The target was alkylhydroperoxidase.

Target sequence: MARITESKTGSTPFQRLLGHNPEVMNAWSNLGNVLERDALISADLKEQVRRTLAQGNGCEYCKAKGKPDDVHSDEKTSVAVALSEVFLKQKGTISDRQFQILEELFTEEEISELIAFITFTTASQYFGAMMRLEG

Starting minibinder sequence: GMTDEIAEVLLPLARILFRLARDNGPGAPPPPPYDLTDPEDRRRLREILEAHEAWFRENYPDEYEELMRIVQ

This is the structural model for those sequences.
């Protein structure tokens, strides 16, 4: 049971917690839709990143949607998952060595999208964690 | 928890292990160790390093020495 009641606005339990403030819910959901879809970074890669972050950000609802794969089929996904693991420890700090690996594998546009996705997903998972949203 | 030293190598390691699997044919390697503070994960990585020493020395010699120190 979440820490506050779900509003009547929103399609998911997560959205209904935001839906007490519909303008916030709509803006949050719109940004989420843009960041989560196939774009420069594939939706499949982003799902592995989301699952990785969910293991460490305290949101049981988010964690219940699946664990990351043990093995990844492509190099970009493997490195993005490793970046997500580093993020769980280091938060917004990233070393020059770590960033260089990103630069060697991703374009600037891809790096912008990936980091935006990681930070936005973390905000969503923190919201679910602080609200004690259950799976 | 993960140390700074371990965090520094996770991205290079993920890339290296993927390339090791690609270069050495069918039979996926085990997933990258997530927690090199765990003795079992250190042992697993050491086994990979030792089994593929020639490949590591040819392709990633500096990283090989660094990783061998971490997994001791």
């Amino acid at each position: 049971m979440a820490r506050i009641t779900e509003s009547k606005t929103g399609s998911t339990p997560f959205q209904r917690l935001l839906g007490h403030n519909p303008e916030v819910m709509n803006a949050w959901s719109n940004l989420g839709n843009v960041l989560e879809r196939d774009a420069l970074i594939s939706a499949d890669l982003k799902e592995q990143v989301r699952r990785t972050l969910a293991q460490g950000n305290g949101c049981e609802y988010c964690k219940a949607k699946g664990k990351p794969d043990d093995v990844h089929s492509d190099e970009k996904t493997s490195v993005a998952v490793a970046l997500s693991e580093v993020f769980l420890k280091q938060k917004g700090t990233i070393s020059d060595r770590q960033f260089q690996i990103l630069e060697e594998l991703f374009t600037e546009e891809e790096i912008s999208e990936l980091i935006a996705f990681i930070t936005f997903t973390t905000a969503s998972q923190y919201f679910g964690a602080m609200m004690r949203l259950e799976g | 928890g993960m140390t700074d030293e371990i965090a520094e190598v996770l991205l290079p390691l993920a890339r290296i292990l993927f390339r090791l699997a690609r270069d050495n044919g069918p039979g996926a390697p085990p997933p990258p160790p997530y927690d090199l503070t765990d003795p079992e994960d250190r042992r697993r990585l050491r086994e990979i390093l030792e089994a593929h020493e020639a490949w590591f020395r040819e392709n990633y010699p500096d990283e090989y020495e660094e990783l061998m120190r971490i997994v001791q």

All structures and outcomes were computed rather than measured, with each effect judged by comparing how a structure prediction model rated the interfaces.

## Variant 1: F18H+P33Y

The double mutation F18H+P33Y was predicted to be advantageous over the starting design. In the binder's first helix, F18 had rested against target S73, D74 and E75. Histidine kept the D74 and E75 contacts and added a hydrogen bond to target S78, which phenylalanine cannot form. In the binder's loop, P33 had made no lasting contact, whereas Y33 lay against target E85 and joined target D70 through a backbone-to-backbone hydrogen bond. Nearby, binder P30 gained contact with target H72 and S73, while binder P31 left target V71.

This comparison alone could not divide the credit. Both mutations were carried forward in the best design so far.

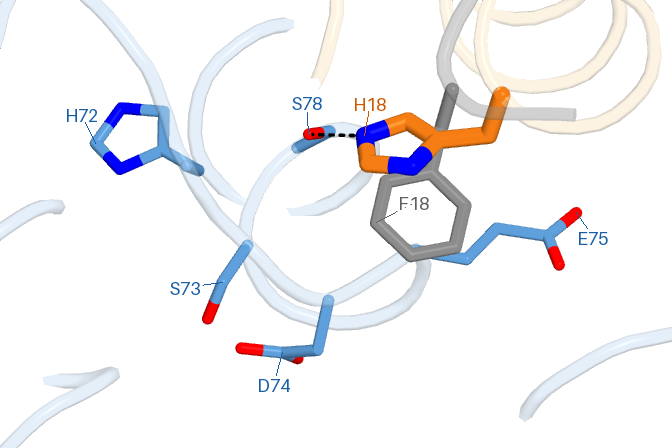
F18H beside target H72, S73, D74, E75 and S78, with the old side chain gray, the new one orange and target residues blue. Only one of the repeated predictions is pictured each time, with dashes for its possible hydrogen bonds; the text follows the consensus of the predictions, so the two can differ.

## Variant 2: H18K

With H18K, predicted affinity fell sharply. The model could no longer place the binder reliably, so there were no new contacts to interpret. Lysine might seem a natural partner for the acidic target residues D74 and E75, but its long, flexible chain probably could not replace a compact ring that both touched them and hydrogen-bonded to target S78.

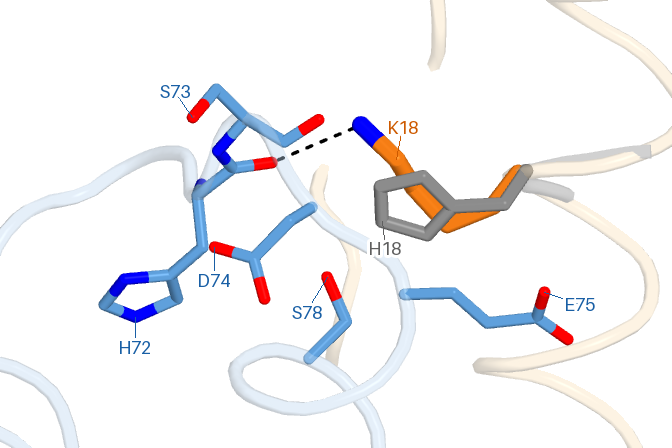
H18K with target residues H72 to E75 and S78.

## Variant 3: M2L+L11Y

M2L+L11Y ranked far worse than the best design so far and gave no dependable binding arrangement. Binder M2, near the N terminus, had touched target E85 and K89. Binder L11, in the first helix, had nestled among target V79, A82, L83, V86, Q98, I101 and L102, a largely nonpolar pocket formed by helices. A bulky tyrosine with a polar hydroxyl plausibly suited that pocket poorly, although M2L may have contributed to the loss.

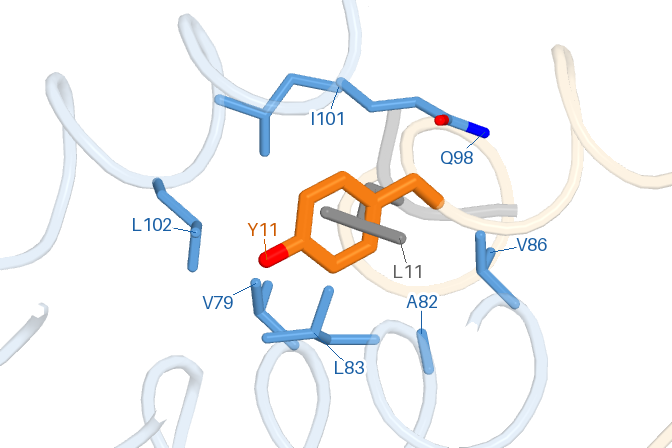
L11Y among target V79, A82, L83, V86, Q98, I101 and L102.

## Variant 4: L11Q

L11Q alone was predicted to be severely damaging, and the binder's position became uncertain. Glutamine is not far from leucine in size, which pointed to polarity as the problem. Burying an amide costs its hydrogen bonds with water, and the target's mostly hydrocarbon pocket would offer little in return.

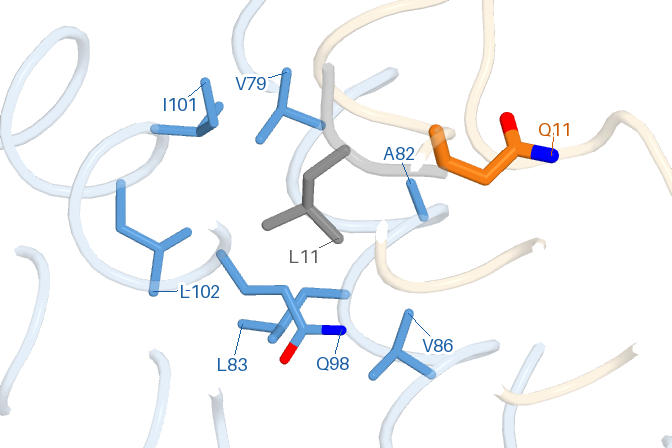
L11Q overlaid on the earlier design's pose, with target residues including V79, L83, V86 and L102.

## Variant 5: R19L

Predicted affinity was much lower with R19L. From the binder's first helix, R19 had formed a salt bridge with target E75, a pairing unavailable to uncharged leucine. Losing it was a likely cause, although the model produced no trustworthy complex in which to check this.

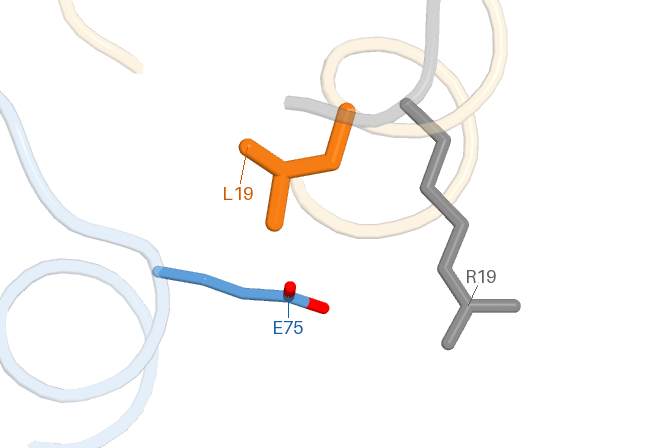
R19L overlaid on the earlier design's pose, next to target E75.

## Variant 6: L11F

L11F made the design far less likely to bind, by the model, and left it without a well-defined placement. Phenylalanine is nonpolar like leucine, so hydrophobicity alone was apparently insufficient. Its larger, rigid ring probably fitted poorly where the branched leucine had met target V79, L83, V86 and their neighbors.

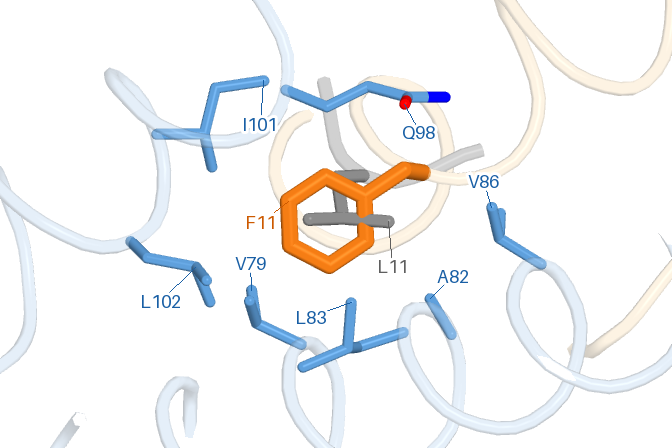
L11F among target V79, A82, L83, V86, Q98, I101 and L102.

## Variant 7: H18R

The H18R variant ranked far worse, and the model did not settle on a convincing complex. Arginine, like lysine, put a long, positively charged chain in place of the histidine ring. The two results suggested that geometry near target S78 mattered more than complementing the charge of target D74 and E75.

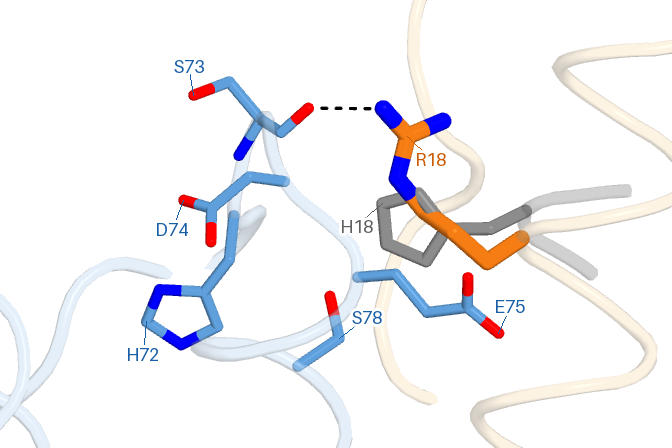
H18R with target H72, S73, D74, E75 and S78.

## Variant 8: H18R+P32K

H18R+P32K was predicted to be damaging, though less so than H18R alone. Binder R18 lay against target D74, E75 and S78 and hydrogen-bonded to the backbone of target H72 and S73. However, the hydrogen bond to S78 was gone, as were binder P30's contacts with H72 and S73. In the binder's loop, K32 only grazed target D70 and V71, as proline had, so its contacts did not explain why it softened the loss.

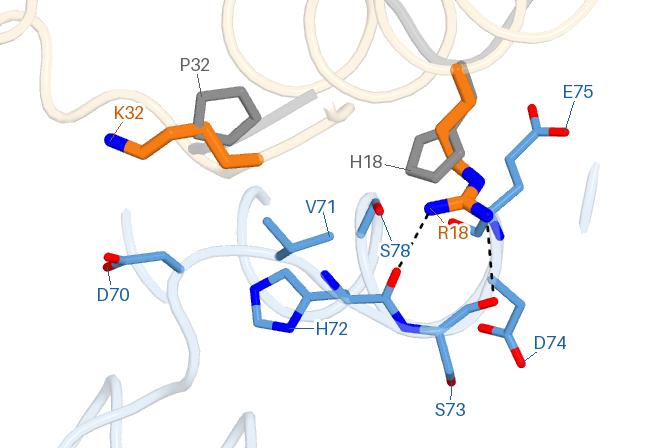
H18R+P32K with target residues D70 to E75 and S78.

## Variant 9: M2Q

Predicted affinity fell with M2Q. Methionine had leaned on target E85 and K89, with a backbone hydrogen bond to K89, whereas glutamine made no persistent contact. Binder A14 also lost target S78 and V79, and binder P30 lost target H72, although binder H18 gained a hydrogen bond to the backbone of target E75. Methionine may have steadied this end of the binder by covering the nonpolar stems of the charged target side chains.

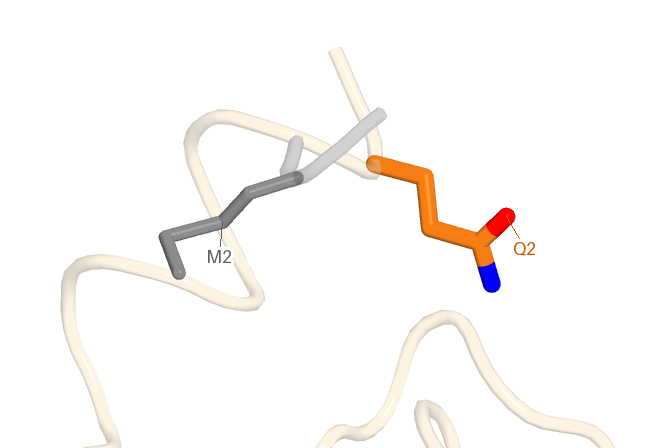
M2Q with the old binder overlaid on the new pose and no target residue near enough to draw.

## Variant 10: D4S+E63W

D4S+E63W was predicted to be strongly damaging. At the start of the binder's first helix, serine gave up the salt bridge from D4 to target K89. Binder M2 also lost its K89 hydrogen bond and its contact with target E85. In the binder's third helix, W63 settled against target R97, which E63 had only brushed. A loosened hold around K89 was a plausible explanation, but neither mutation was tested alone.

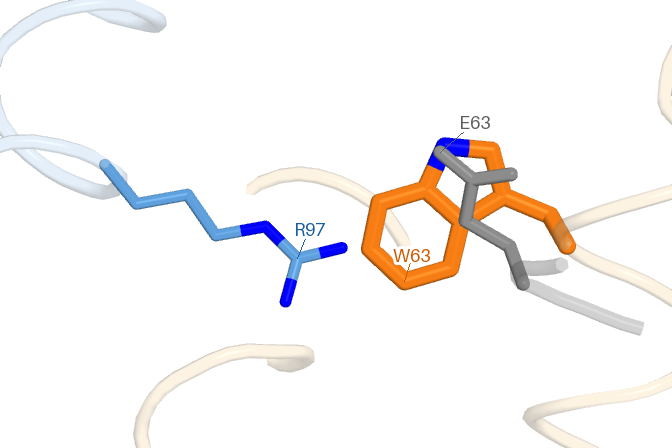
E63W beside target R97.

## Variant 11: Y33G

Y33G ranked far worse than the best design so far. The binder's loop lost its packing against target E85, its backbone hydrogen bond with target D70, and the contacts from P30 to target H72 and S73. Glycine can make the same backbone bond in principle, so tyrosine probably helped hold the loop in place, while glycine left it too flexible.

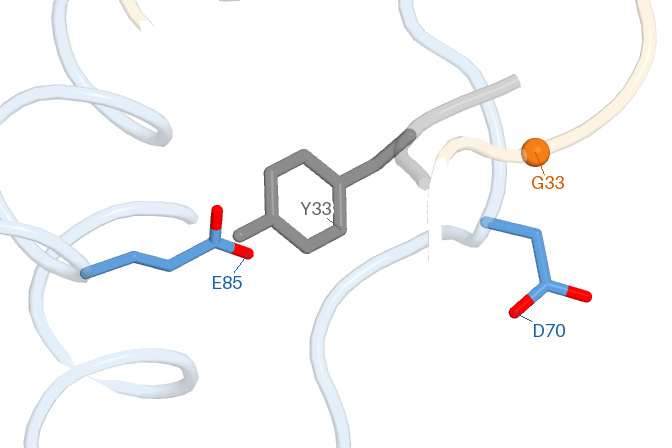
Y33G with target D70 and E85.

## Variant 12: L11A

With L11A, predicted affinity fell steeply, and no reliable complex emerged. Alanine's methyl group presumably left much of the target pocket around V79, L83 and L102 unfilled. Smaller, larger and more polar replacements had now all fared badly, suggesting that the site needed both leucine's shape and its nonpolar character.

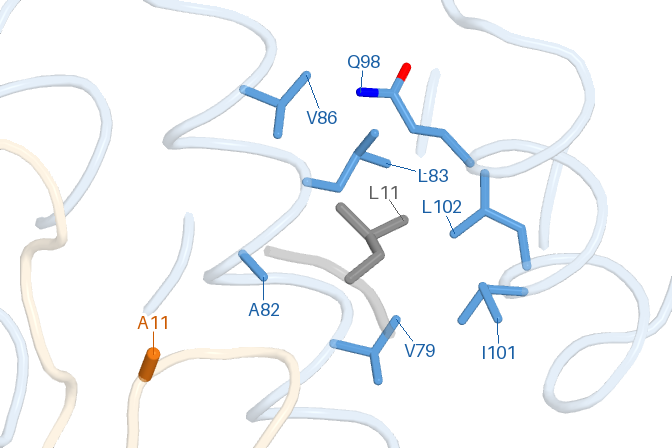
L11A overlaid on the earlier design's pose, with target residues including V79, L83, V86 and L102.

## Variant 13: E63Y

Predicted affinity rose with E63Y. In the binder's third helix, glutamate had made only glancing contact with target R97, and tyrosine merely skimmed R97 and I101. The clearer change lay elsewhere, in a new salt bridge from binder R22 to target E75. The benefit may therefore have been indirect, and the local contacts did not explain it. E63Y joined F18H and P33Y in the best design so far.

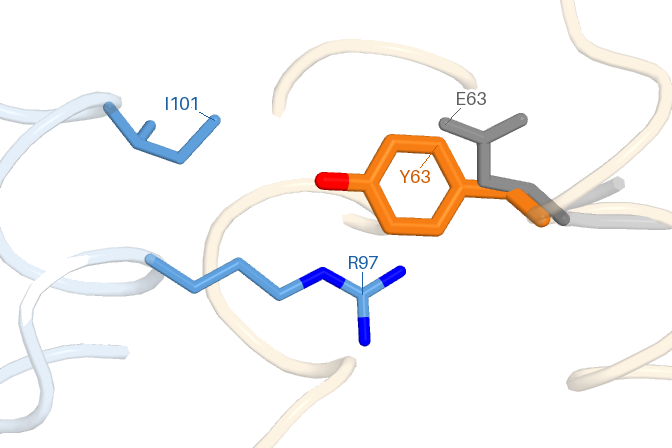
E63Y beside target R97 and I101.

## Variant 14: T3I+R19I

T3I+R19I was less likely to bind, by the model. Near the binder's N terminus, I3 pressed against target K89, which threonine had scarcely reached, while binder M2 lost its hold on target E85 and K89. Binder I19 lacked arginine's salt bridge to target E75, and added packing by binder A7, L10 and H18 did not make up the losses. The result agreed with R19L in suggesting a role for arginine, though the mutations' effects could not be separated.

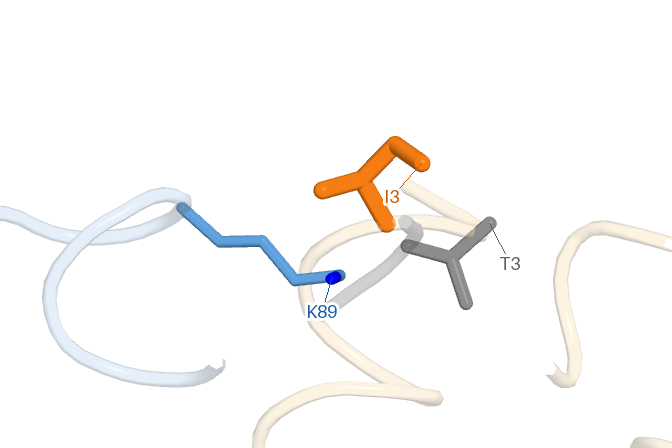
T3I beside target K89.

## Variant 15: H18F

The reversion H18F ranked far worse. Phenylalanine touched target S73, D74 and E75 but could not hydrogen-bond to target S78, and binder P30 lost contact with S73. Because binder Y33 stayed in place, this variant isolated the value of histidine, which probably came from offering a polar atom on a ring of suitable size.

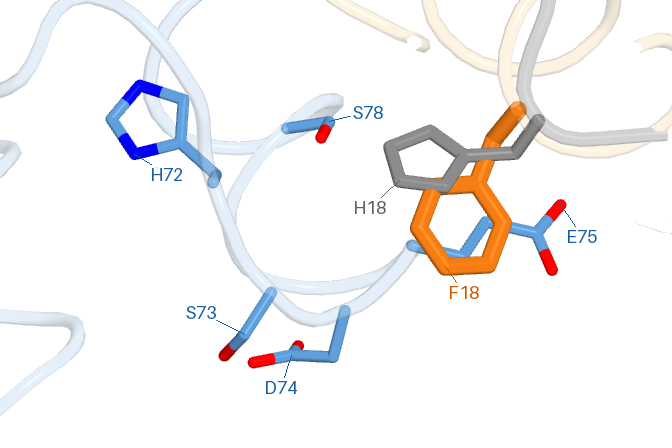
H18F with target H72, S73, D74, E75 and S78.

## Variant 16: R15M

R15M was predicted to be advantageous. In the binder's first helix, R15 had formed salt bridges with target E75 and E104 and touched target V79 and I101. Methionine instead lay against target E75, I101, E104 and L105, while binder R19 picked up a salt bridge to E104. A flexible nonpolar chain probably suited the I101 and L105 surface, with neighboring binder arginines still satisfying the acids. R15M was carried forward in the best design so far.

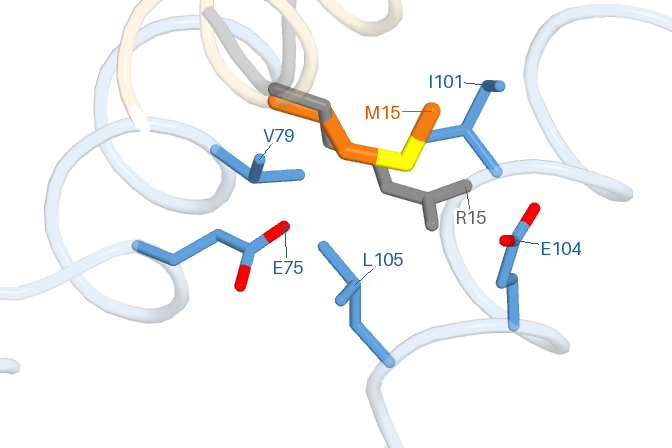
R15M with target E75, V79, I101, E104 and L105.

## Variant 17: P12D

Predicted affinity was far lower with P12D. In the binder's first helix, aspartate kept proline's contact with target I101 and added a salt bridge to target R97. Binder E8 and L10 also gained contacts, with target R97 and A82 respectively. These gains did not explain the result. One possibility was that stripping water from a charge beside nonpolar I101 cost more than the salt bridge returned.

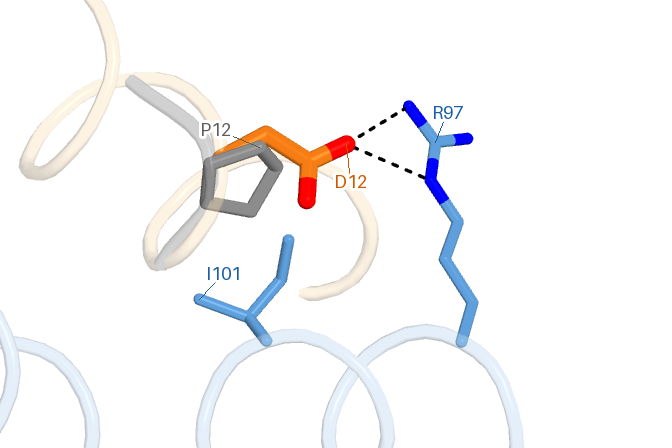
P12D beside target R97 and I101.

## Variant 18: T3S

T3S was predicted to be tolerated, ranking about the same as the best design so far. Both side chains sat at the fringe of the interface, hardly meeting target K89, so threonine's extra methyl group appeared to matter little. The mutation was not carried forward.

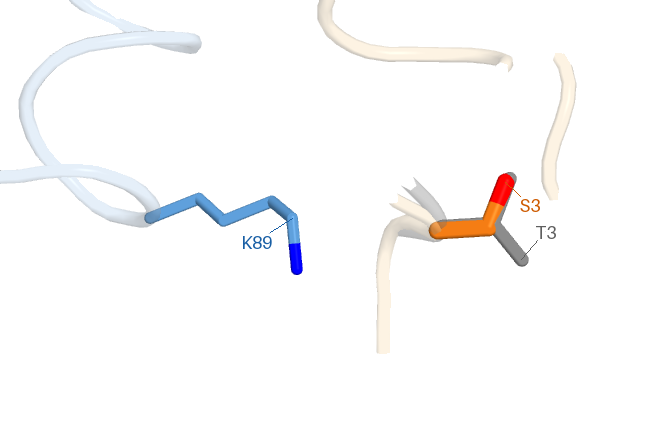
T3S beside target K89.

## Variant 19: H18L

H18L was predicted to be highly damaging. Leucine touched target S73 and E75 but lost histidine's contact with target D74 and its hydrogen bond to target S78. The backbone bond between binder Y33 and target D70 also disappeared. As with phenylalanine, nonpolar packing seemed a poor substitute for a well-placed hydrogen bond, and H18 was retained.

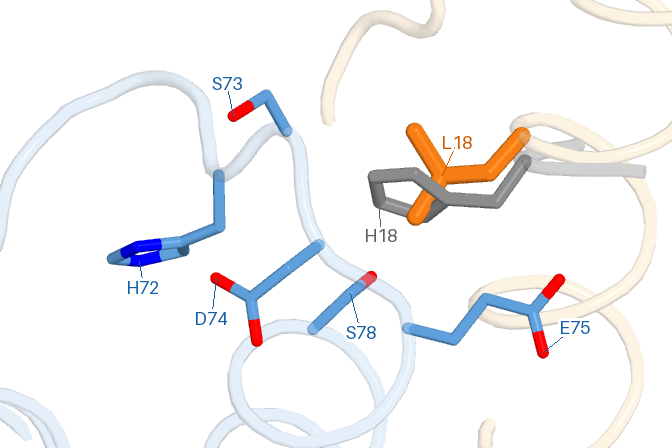
H18L with target H72, S73, D74, E75 and S78.

## The resulting design

The best design overall was variant 16, which carried R15M+F18H+P33Y+E63Y. It ranked far better than the starting design, and its interface was predicted with confidence.

Final sequence: GMTDEIAEVLLPLAMILHRLARDNGPGAPPPPYYDLTDPEDRRRLREILEAHEAWFRENYPDYYEELMRIVQ

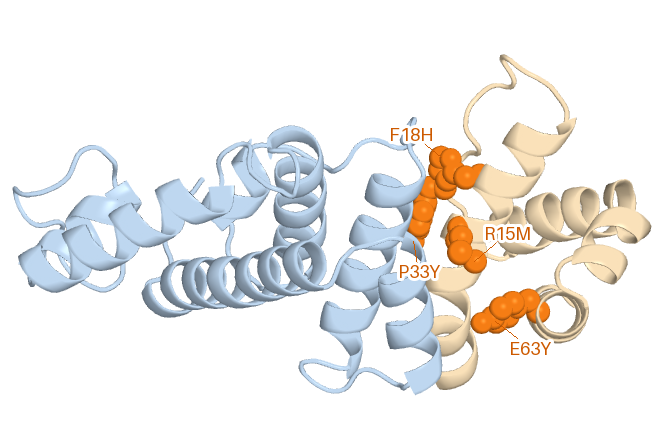
The final complex, with the target pale blue, the binder pale orange and the side chains that differ from the start as orange spheres.

The predictions favored a binder whose first helix carried most of the interface. At its center, L11 filled the target's nonpolar pocket, and M15 extended the packing toward target I101 and L105. Around this core, the model preferred specific polar partners: binder H18 for target S78, arginines at binder positions 19 and 22 for target E75, with R19 also reaching target E104, and probably an acid at binder position 4 for target K89. Outside that helix, it favored binder M2 against target E85 and K89, binder Y33 by target D70 and E85, and, for less clear reasons, tyrosine over glutamate at binder position 63.

The binder changes to avoid, by these predictions, were aromatic, polar or very small side chains at 11, long cationic or purely nonpolar ones at 18, and aliphatic ones at 19, along with aspartate at 12, glutamine at 2 and glycine at 33.